# Mutating a nanobody against a Rhodothermus PAS domain protein

The target, from a PAS domain S-box-containing protein of Rhodothermus: MRPLSALCSEPVSLVVDREGVIRSVSPGHMGWLRAGRHRLLGHPWWELIHPNDRQQVVQRVRSMQRGQEKPEGWRVRVRSGSGTWRWIQMTAKRQPGGFIRLSLNQMNVAG

The starting nanobody: QVQLQESGGGLVQAGGSLRLSCAASGNNISDYGMGWYRQAPGKEREFVAAIYWGDLTKYADSVKGRFTISRDNAKNTVYLQMNSLKPEDTAVYYCASHLDDYWGQGTQVTVSS

Here is the predicted structure of the unmutated complex.
């Protein structure tokens, strides 16, 4: 049982390689995202993103990989393991070796 | 509700070719990752190939260079072209949707030596 808040959830962090393939997942992936590591590791990160949101968010991350240094937060819809779409705040940060760390923060009120 | 129907399996001699089809309804395959898996008797189901949004493809090492995954968005159908078949490729082949764990009924592929 979680103490203090049933609505509190930690951000989910994904480290993705140059092709966009998820290489690591933070421990919080079973919280609001409800996705086991096997559904995440080895798959492109954009598969989690609502199809109507993908083009824009993928282009923004690619721009960041090319050194277009505007770290922005984006509101996107992500598919949870329960099959529902949830609005989240995504941020991205460059990592060594051309990798990107994506942070997915659940929004508390449906946007 | 997503429904997946595999076809194209059969018996073929080693070195031969088959093309499997997976007709999908209830989803738009251009929007979601789709994959092929296989299961031989007494073994766990294993990954074969996937195609994702933006046409990124992935293959198991055991089939690279011999199998090709593709799709026809107008027919909402995913294909697996299997060339240079080996007896070890004998299995039931399943089509699957990555995110929603929908699976077809499977199609048998038997490769004789």
């Amino acid at each position: 049982m979680r103490p203090l808040s049933a609505l509190c959830s930690e951000p989910v962090s994904l480290v993705v390689d140059r092709e966009g393939v998820i290489r690591s997942v933070s421990p919080g992936h079973m919280g609001w995202l409800r996705a086991g590591r096997h559904r995440l590791l080895g798959h492109p990160w954009w598969e989690l993103i609502h199809p109507n949101d993908r083009q824009q968010v993928v282009q923004r991350v690619r721009s960041m990989q090319r050194g277009q240094e505007k770290p922005e937060g984006w509101r996107v819809r992500v598919r949870s393991g329960s099959g529902t779409w949830r609005w989240i705040q995504m941020t991205a940060k460059r990592q060594p070796g051309g990798f990107i760390r994506l942070s997915l923060n659940q929004m508390n009120v449906a946007g | 509700q997503v429904q997946l129907q595999e076809s194209g399996g059969g018996l073929v001699q080693a070195g031969g070719s088959l093309r499997l089809s997976c007709a999908a309804s209830g989803n738009n395959i251009s929007d979601y990752g789709m994959g092929w898996y296989r299961q031989a008797p007494g073994k766990e189901r294993e990954f074969v190939a996937a195609i994702y949004w933006g046409d990124l493809t992935k293959y198991a090492d055991s089939v690279k260079g011999r199998f090709t995954i593709s799709r026809d968005n107008a027919k909402n159908t995913v294909y697996l072209q299997m060339n240079s078949l080996k007896p070890e490729d004998t299995a039931v082949y399943y089509c699957a949707s990555h995110l929603d764990d929908y699976w077809g009924q499977g199609t048998q592929v038997t490769v004789s030596s």

The site centers on a largely helical stretch of the target, from Arg39 to Val58. It mixes charged side chains, such as Arg39, Glu47 and Arg54, with the rings of His43, Pro44, Trp46 and Pro51. The target's Glu19 and Arg79 join in from a loop and a strand.

The nanobody meets this surface with all three binding loops: Asp31 and Gly33 in CDR1; Tyr52, Trp53, Leu56 and Lys58 in CDR2; and His98, Leu99 and Asp100 in CDR3. Residues are numbered sequentially along each chain, not by an antibody scheme.

Each mutant is made from the best design so far and compared with it. All structures and binding effects here come from computation, not experiment.

## W53H

Replacing Trp53 in CDR2 with histidine makes the modelled interaction much weaker. The tryptophan lies against the target's Trp46, Arg54, Gln55 and Val58, with backbone hydrogen bonds to Trp46 and Glu47. The mutant cannot be placed reliably on the target, probably because histidine is too small and polar to cover that patch.

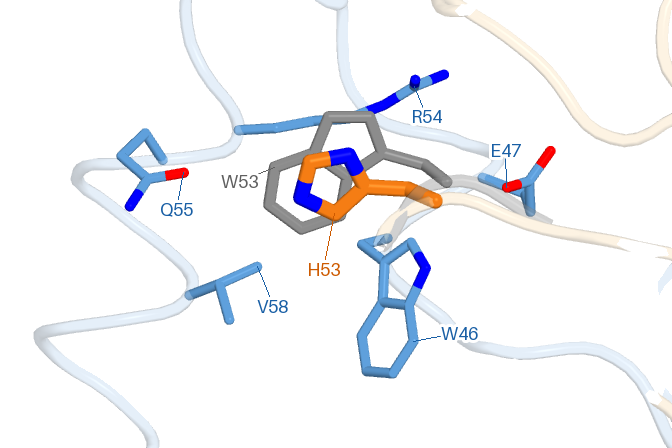
W53H laid onto the earlier pose, with the old side chain in gray, the new one in orange, and target residues Trp46, Glu47, Arg54, Gln55 and Val58 in blue. The close-ups each come from a single predicted structure, whose polar contacts are dashed; the discussion ignores those that don't recur across predictions.

## D101Q

With glutamine in place of Asp101 in CDR3, the predicted interaction also gets far weaker. The aspartate only grazes the target's Arg39, yet the mutant has no dependable binding position. Losing a negative charge near an arginine may matter, but so light a contact does not explain the size of the drop.

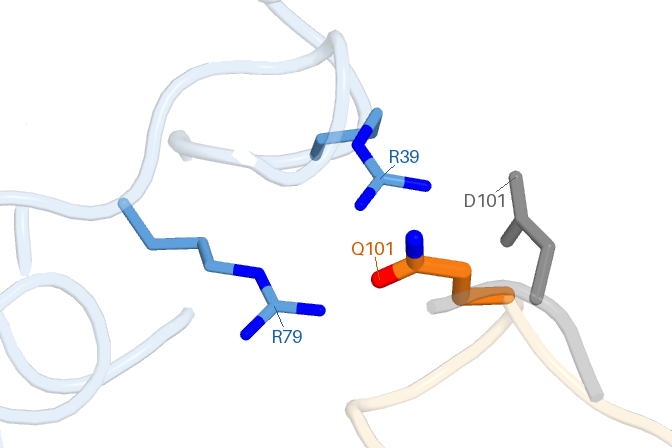
D101Q laid onto the earlier pose, with target residues Arg39 and Arg79.

## G33P/D101E

This mutant pairs proline at 33 in CDR1 with glutamate at 101 in CDR3, and the modelled strength is about unchanged. The nanobody, however, sits differently. Before, Gly33 makes a backbone hydrogen bond to the target's Glu47, and Asp101 brushes its Arg39. Now Pro33 rests against the target's Arg101, and Glu101 forms a salt bridge with the target's Lys93. The tie therefore says little about whether either mutation suits the original site, and neither is kept.

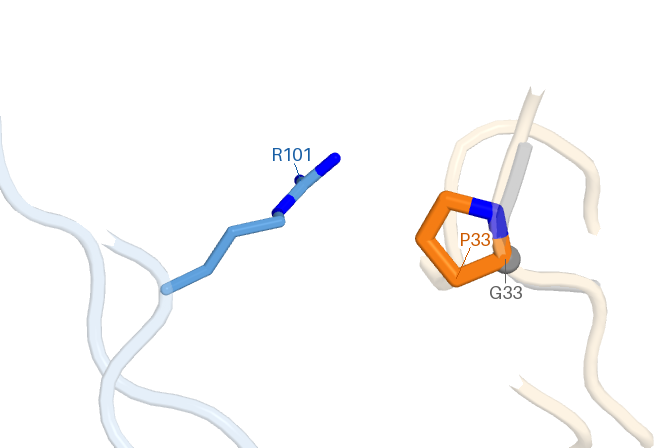
G33P beside the target's Arg101, with the old binder laid onto the new pose.

## D31T/H98Y

Threonine at 31 in CDR1, together with tyrosine at 98 in CDR3, gives a stronger modelled interaction. Thr31 does what the aspartate does, touching the target's Pro51 and making a backbone hydrogen bond to Arg54. Tyr98 keeps the histidine's hydrogen bond to the backbone of the target's Arg39 and its packing with His43 and Glu47. It gives up a hydrogen bond to His43 but adds packing against Arg39.

The larger ring may fill this spot better, though this mutant alone cannot divide the credit. Both mutations are carried forward.

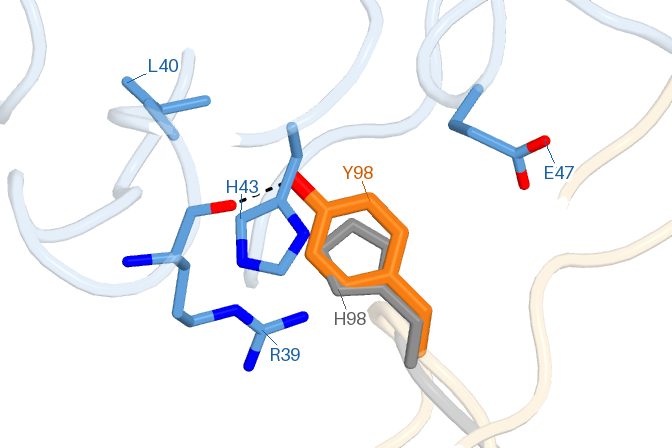
H98Y among target residues Arg39, Leu40, His43 and Glu47.

## D100P

Changing Asp100 in CDR3 to proline strengthens the predicted interaction, and the mutation is kept. A salt bridge with the target's Arg79 gives way to a faint touch, so the contacts do not explain the gain. Proline restricts the backbone and might hold the loop in a useful shape, while exposed salt bridges often contribute little because water competes for both charges.

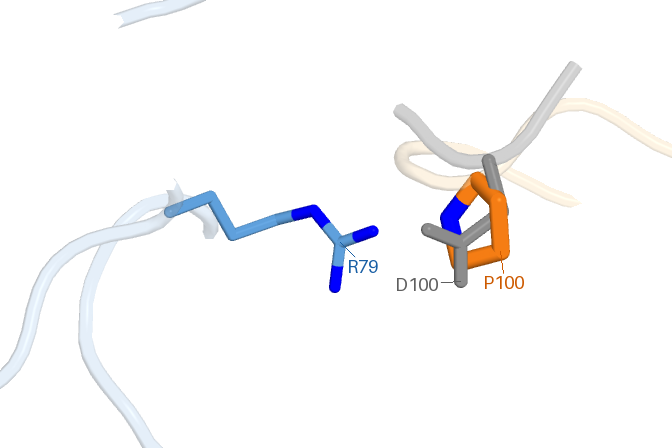
D100P next to the target's Arg79.

## Y52F

When Tyr52 in CDR2 becomes phenylalanine, the modelled interaction gets much weaker. The tyrosine nestles against the target's His43, Pro44 and Glu47 and hydrogen bonds to His43. Phenylalanine lacks only the hydroxyl, yet the mutant's placement is uncertain, which suggests that this hydrogen bond matters.

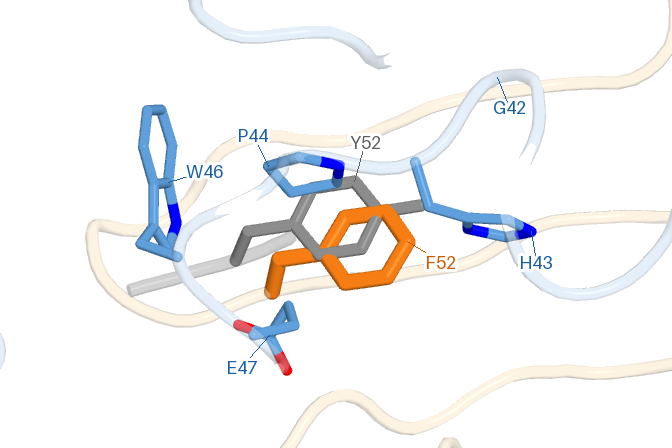
Y52F with target residues Gly42, His43, Pro44, Trp46 and Glu47.

## Y52R

Arginine at the same position leaves the computed interaction far weaker too. It can donate hydrogen bonds and might seem a natural partner for the target's Glu47, but no reliable pose emerges. Its long, flexible chain probably cannot reproduce the fit of tyrosine's ring against the target's His43 and Pro44.

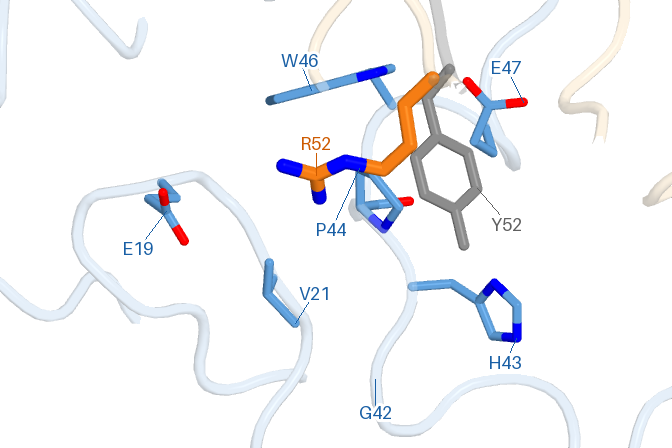
Y52R laid onto the earlier pose, with target residues including Glu19, His43, Pro44 and Glu47.

## Y98R

Swapping Tyr98 in CDR3 for arginine weakens the modelled interaction. Locally, the arginine looks good: it keeps the hydrogen bond to the target's Arg39 backbone and the packing with His43 and Glu47, and adds a hydrogen bond to His43 and a salt bridge with Glu47. The nanobody's Leu99 also gains contact with that glutamate.

However, the nanobody's Trp53 loses its backbone hydrogen bond to the same residue. That loss, or the cost of pinning down a flexible, charged side chain, may outweigh the additions.

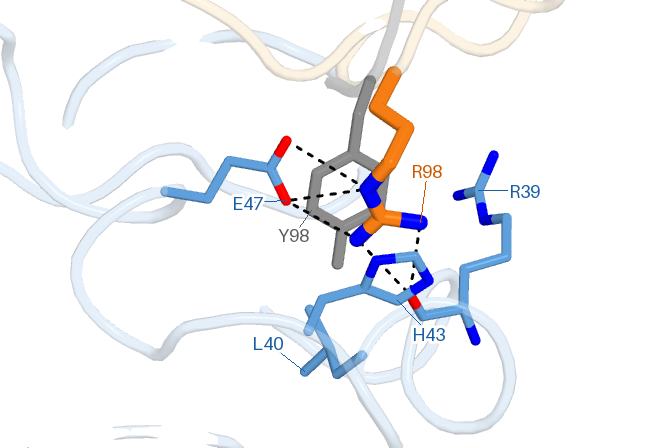
Y98R among target residues Arg39, Leu40, His43 and Glu47.

## Y98H

Returning position 98 to histidine also makes the predicted interaction weaker. His98 still hydrogen bonds to the target's Arg39 backbone and lies against His43, while its other packing shifts from Glu47 to Arg39. These modest differences offer no clear cause, but the reversal isolates position 98 and suggests that tyrosine contributes to the gain from D31T/H98Y.

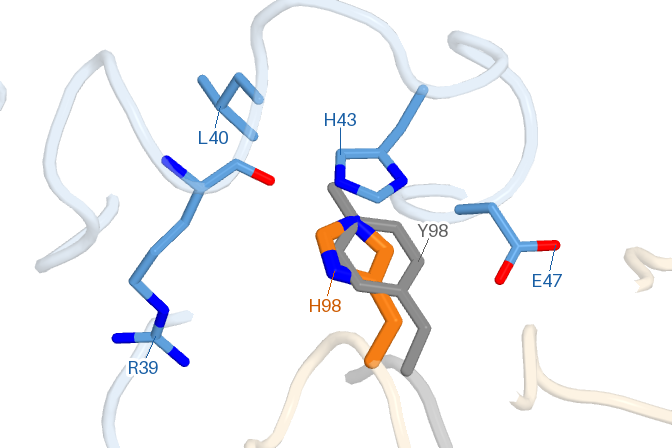
Y98H with target residues Arg39, Leu40, His43 and Glu47.

## G33S

The modelled interaction gets much weaker when Gly33 in CDR1 becomes serine. Glycine makes a backbone hydrogen bond to the target's Glu47, whereas the serine mutant has no well-defined position. There may be no room for a side chain at such close range, or the loop may need backbone angles that glycine adopts most easily.

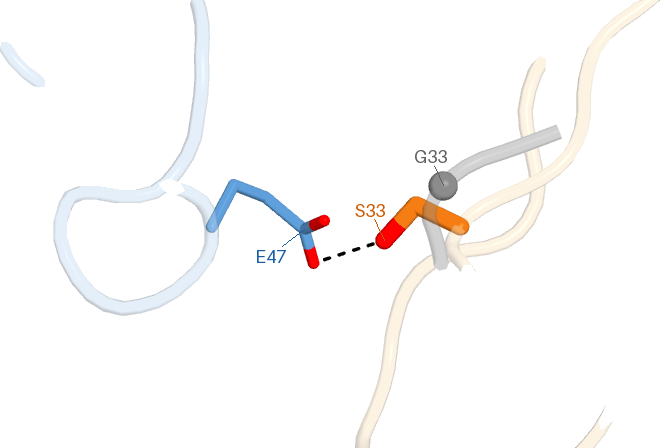
G33S beside the target's Glu47.

## L99Q

Glutamine in place of Leu99 in CDR3 greatly weakens the predicted interaction. The leucine only skims the target's Arg39, Glu47, Leu48 and Arg79, and glutamine still skims the last three. Elsewhere, the nanobody's Trp53 loses its packing with the target's Val58. The local contacts explain little, though a nonpolar side chain here may help seat the loops.

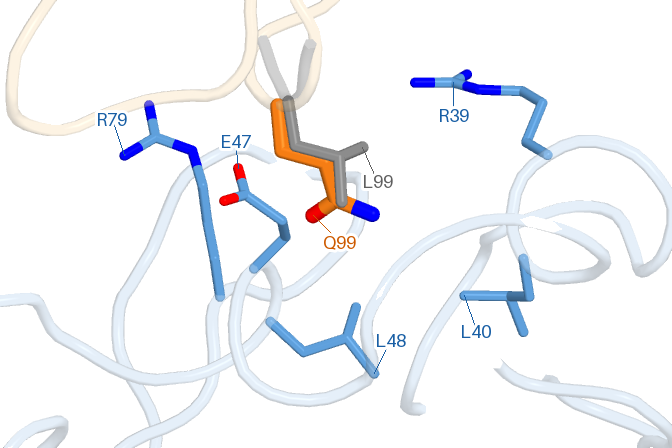
L99Q among target residues Arg39, Leu40, Glu47, Leu48 and Arg79.

## Y32W

Enlarging Tyr32 in CDR1 to tryptophan makes the modelled interaction stronger. The tyrosine has only glancing contact with the target's Glu47, Pro51 and Arg54, and the tryptophan only with Glu47, so no new contact accounts for the result. The bigger ring might instead support the neighboring loop structure. Y32W joins D31T, H98Y and D100P in the best design so far.

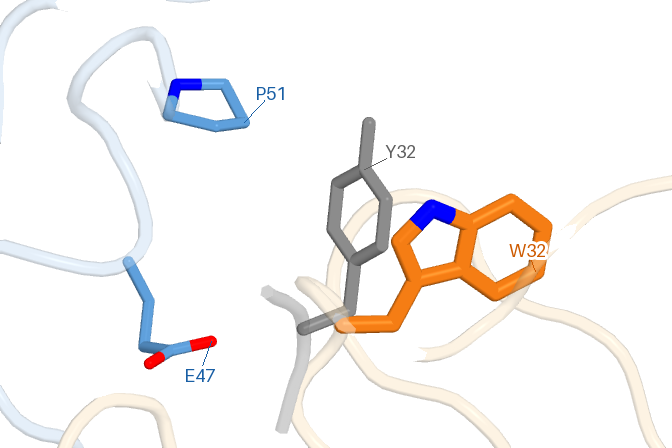
Y32W near target residues Glu47 and Pro51.

## Y52I

With isoleucine at position 52, the computed interaction is far weaker. Tyrosine's contacts with the target's His43, Pro44 and Glu47 give way to an uncertain pose. Isoleucine offers neither a flat ring nor a hydroxyl, and taken with Y52F and Y52R, this suggests that the position needs both.

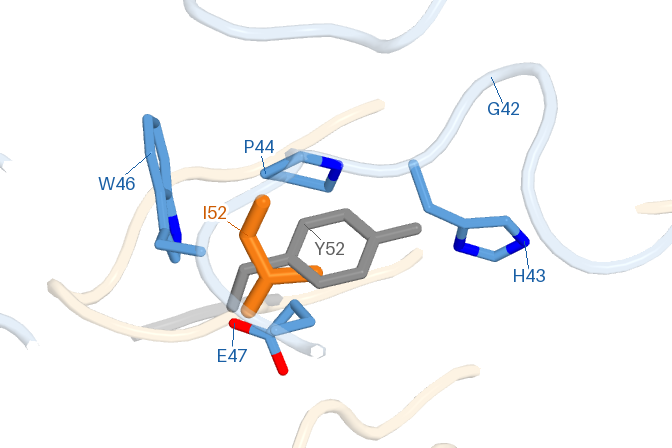
Y52I laid onto the earlier pose, with target residues Gly42, His43, Pro44, Trp46 and Glu47.

## W53I

Isoleucine in place of Trp53 likewise makes the modelled interaction much weaker. Tryptophan spans the target's Trp46, Arg54, Gln55 and Val58, and without it the nanobody again cannot be placed with confidence. Since neither a small aromatic nor a branched hydrophobic side chain substitutes, the breadth of the double ring is probably what counts.

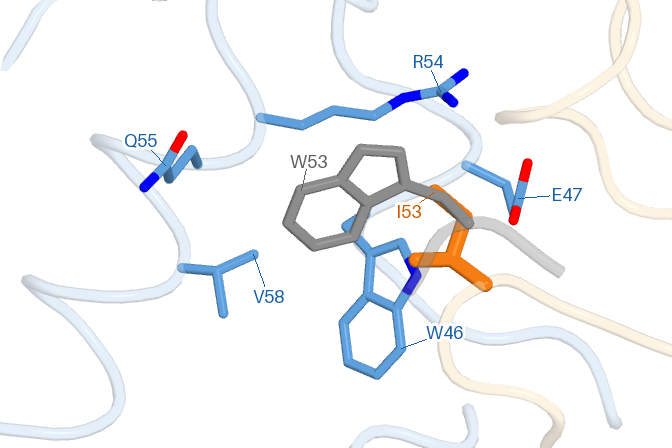
W53I with target residues Trp46, Glu47, Arg54, Gln55 and Val58.

## Y98H again

Histidine returns to position 98, this time with Trp32 in the nanobody, and the predicted interaction gets weaker once more. It holds the hydrogen bond to the target's Arg39 backbone and stays against His43 and Glu47, but loses tyrosine's packing with Arg39. The nanobody's Leu99 gains contact with the target's Glu47, while Trp53 loses its backbone hydrogen bond to that glutamate. The preference for tyrosine thus holds in both backgrounds.

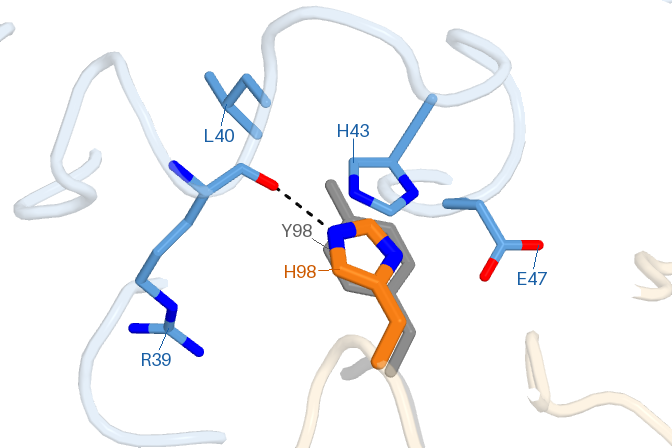
Y98H among target residues Arg39, Leu40, His43 and Glu47.

## P100S

Turning Pro100 into serine yields a weaker modelled interaction. In the best design so far, the proline sits against the target's Arg79, while serine finds no lasting partner. The nanobody's Trp32 picks up the target's Pro51 and Trp85, but Tyr52 and Leu99 lose their packing with the target's His43 and Leu48, respectively. These scattered shifts fit the idea that proline steadies CDR3 better than serine or aspartate.

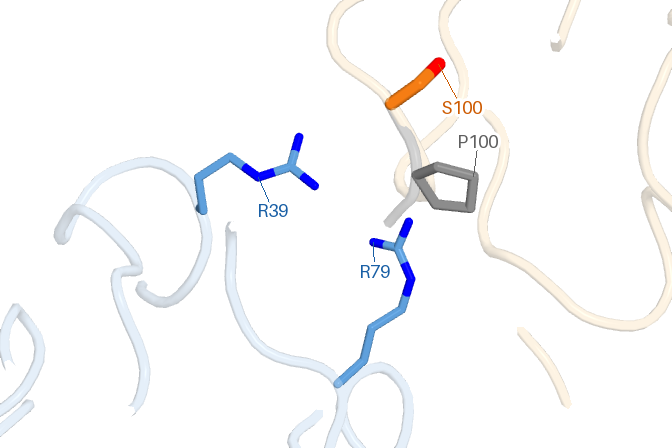
P100S near target residues Arg39 and Arg79.

## G33L/Y98V

Combining leucine at 33 with valine at 98 makes the predicted interaction far weaker. Before the change, Gly33 bonds to the target's Glu47, and Tyr98 engages the target's Arg39, His43 and Glu47. Afterward there is no trustworthy pose. Crowding at 33 and loss of the ring at 98 are both plausible causes, and this mutant cannot separate them.

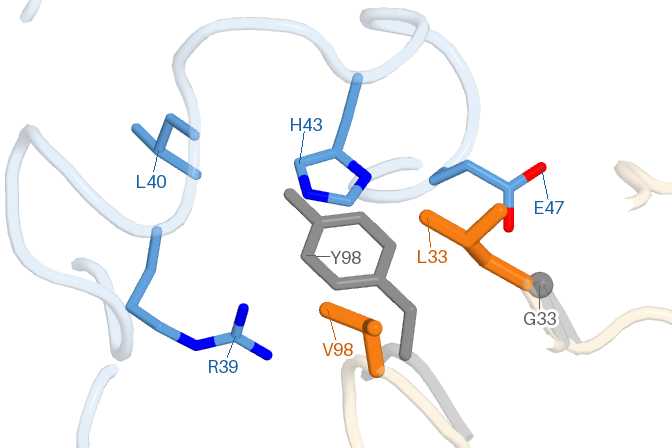
G33L/Y98V laid onto the earlier pose, with target residues Arg39, Leu40, His43 and Glu47.

## The resulting design

The best design overall carries D31T/Y32W/H98Y/D100P. Its modelled interaction is much stronger than that of the starting nanobody, and its interface is predicted with confidence.

Its sequence: QVQLQESGGGLVQAGGSLRLSCAASGNNISTWGMGWYRQAPGKEREFVAAIYWGDLTKYADSVKGRFTISRDNAKNTVYLQMNSLKPEDTAVYYCASYLPDYWGQGTQVTVSS

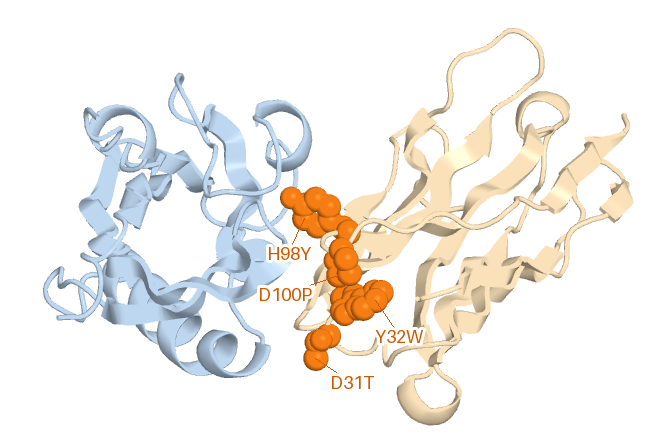
The final complex, with the target in pale blue, the nanobody in pale orange and the side chains that differ from the start as orange spheres.

## What this target wants from a binder

The predictions favor aromatic side chains gathered around the target's His43, Trp46 and Glu47. The nanobody's Trp53 supplies a broad ring that reaches from the target's Trp46 to Val58. Tyr52 and Tyr98 each combine ring packing with a hydrogen bond, to the target's His43 and Arg39 backbone, respectively. In this pose, position 33 is best left as glycine, with its backbone bonded to the target's Glu47.

Around that core, the models prefer tryptophan at 32, nonpolar leucine at 99, rigid proline at 100 and aspartate at 101, which ends up in a salt bridge with the target's Arg39. The nanobody's Thr31, Leu56 and Lys58 also contact the target, but their individual contributions are untested.

The predictions argue against shrinking the aromatics, removing the hydroxyl at 52, or putting a flexible polar residue at 99 or 100. They also caution against chasing charge pairs: arginine at 98 adds a salt bridge and weakens the modelled interaction, while proline at 100 removes one and strengthens it.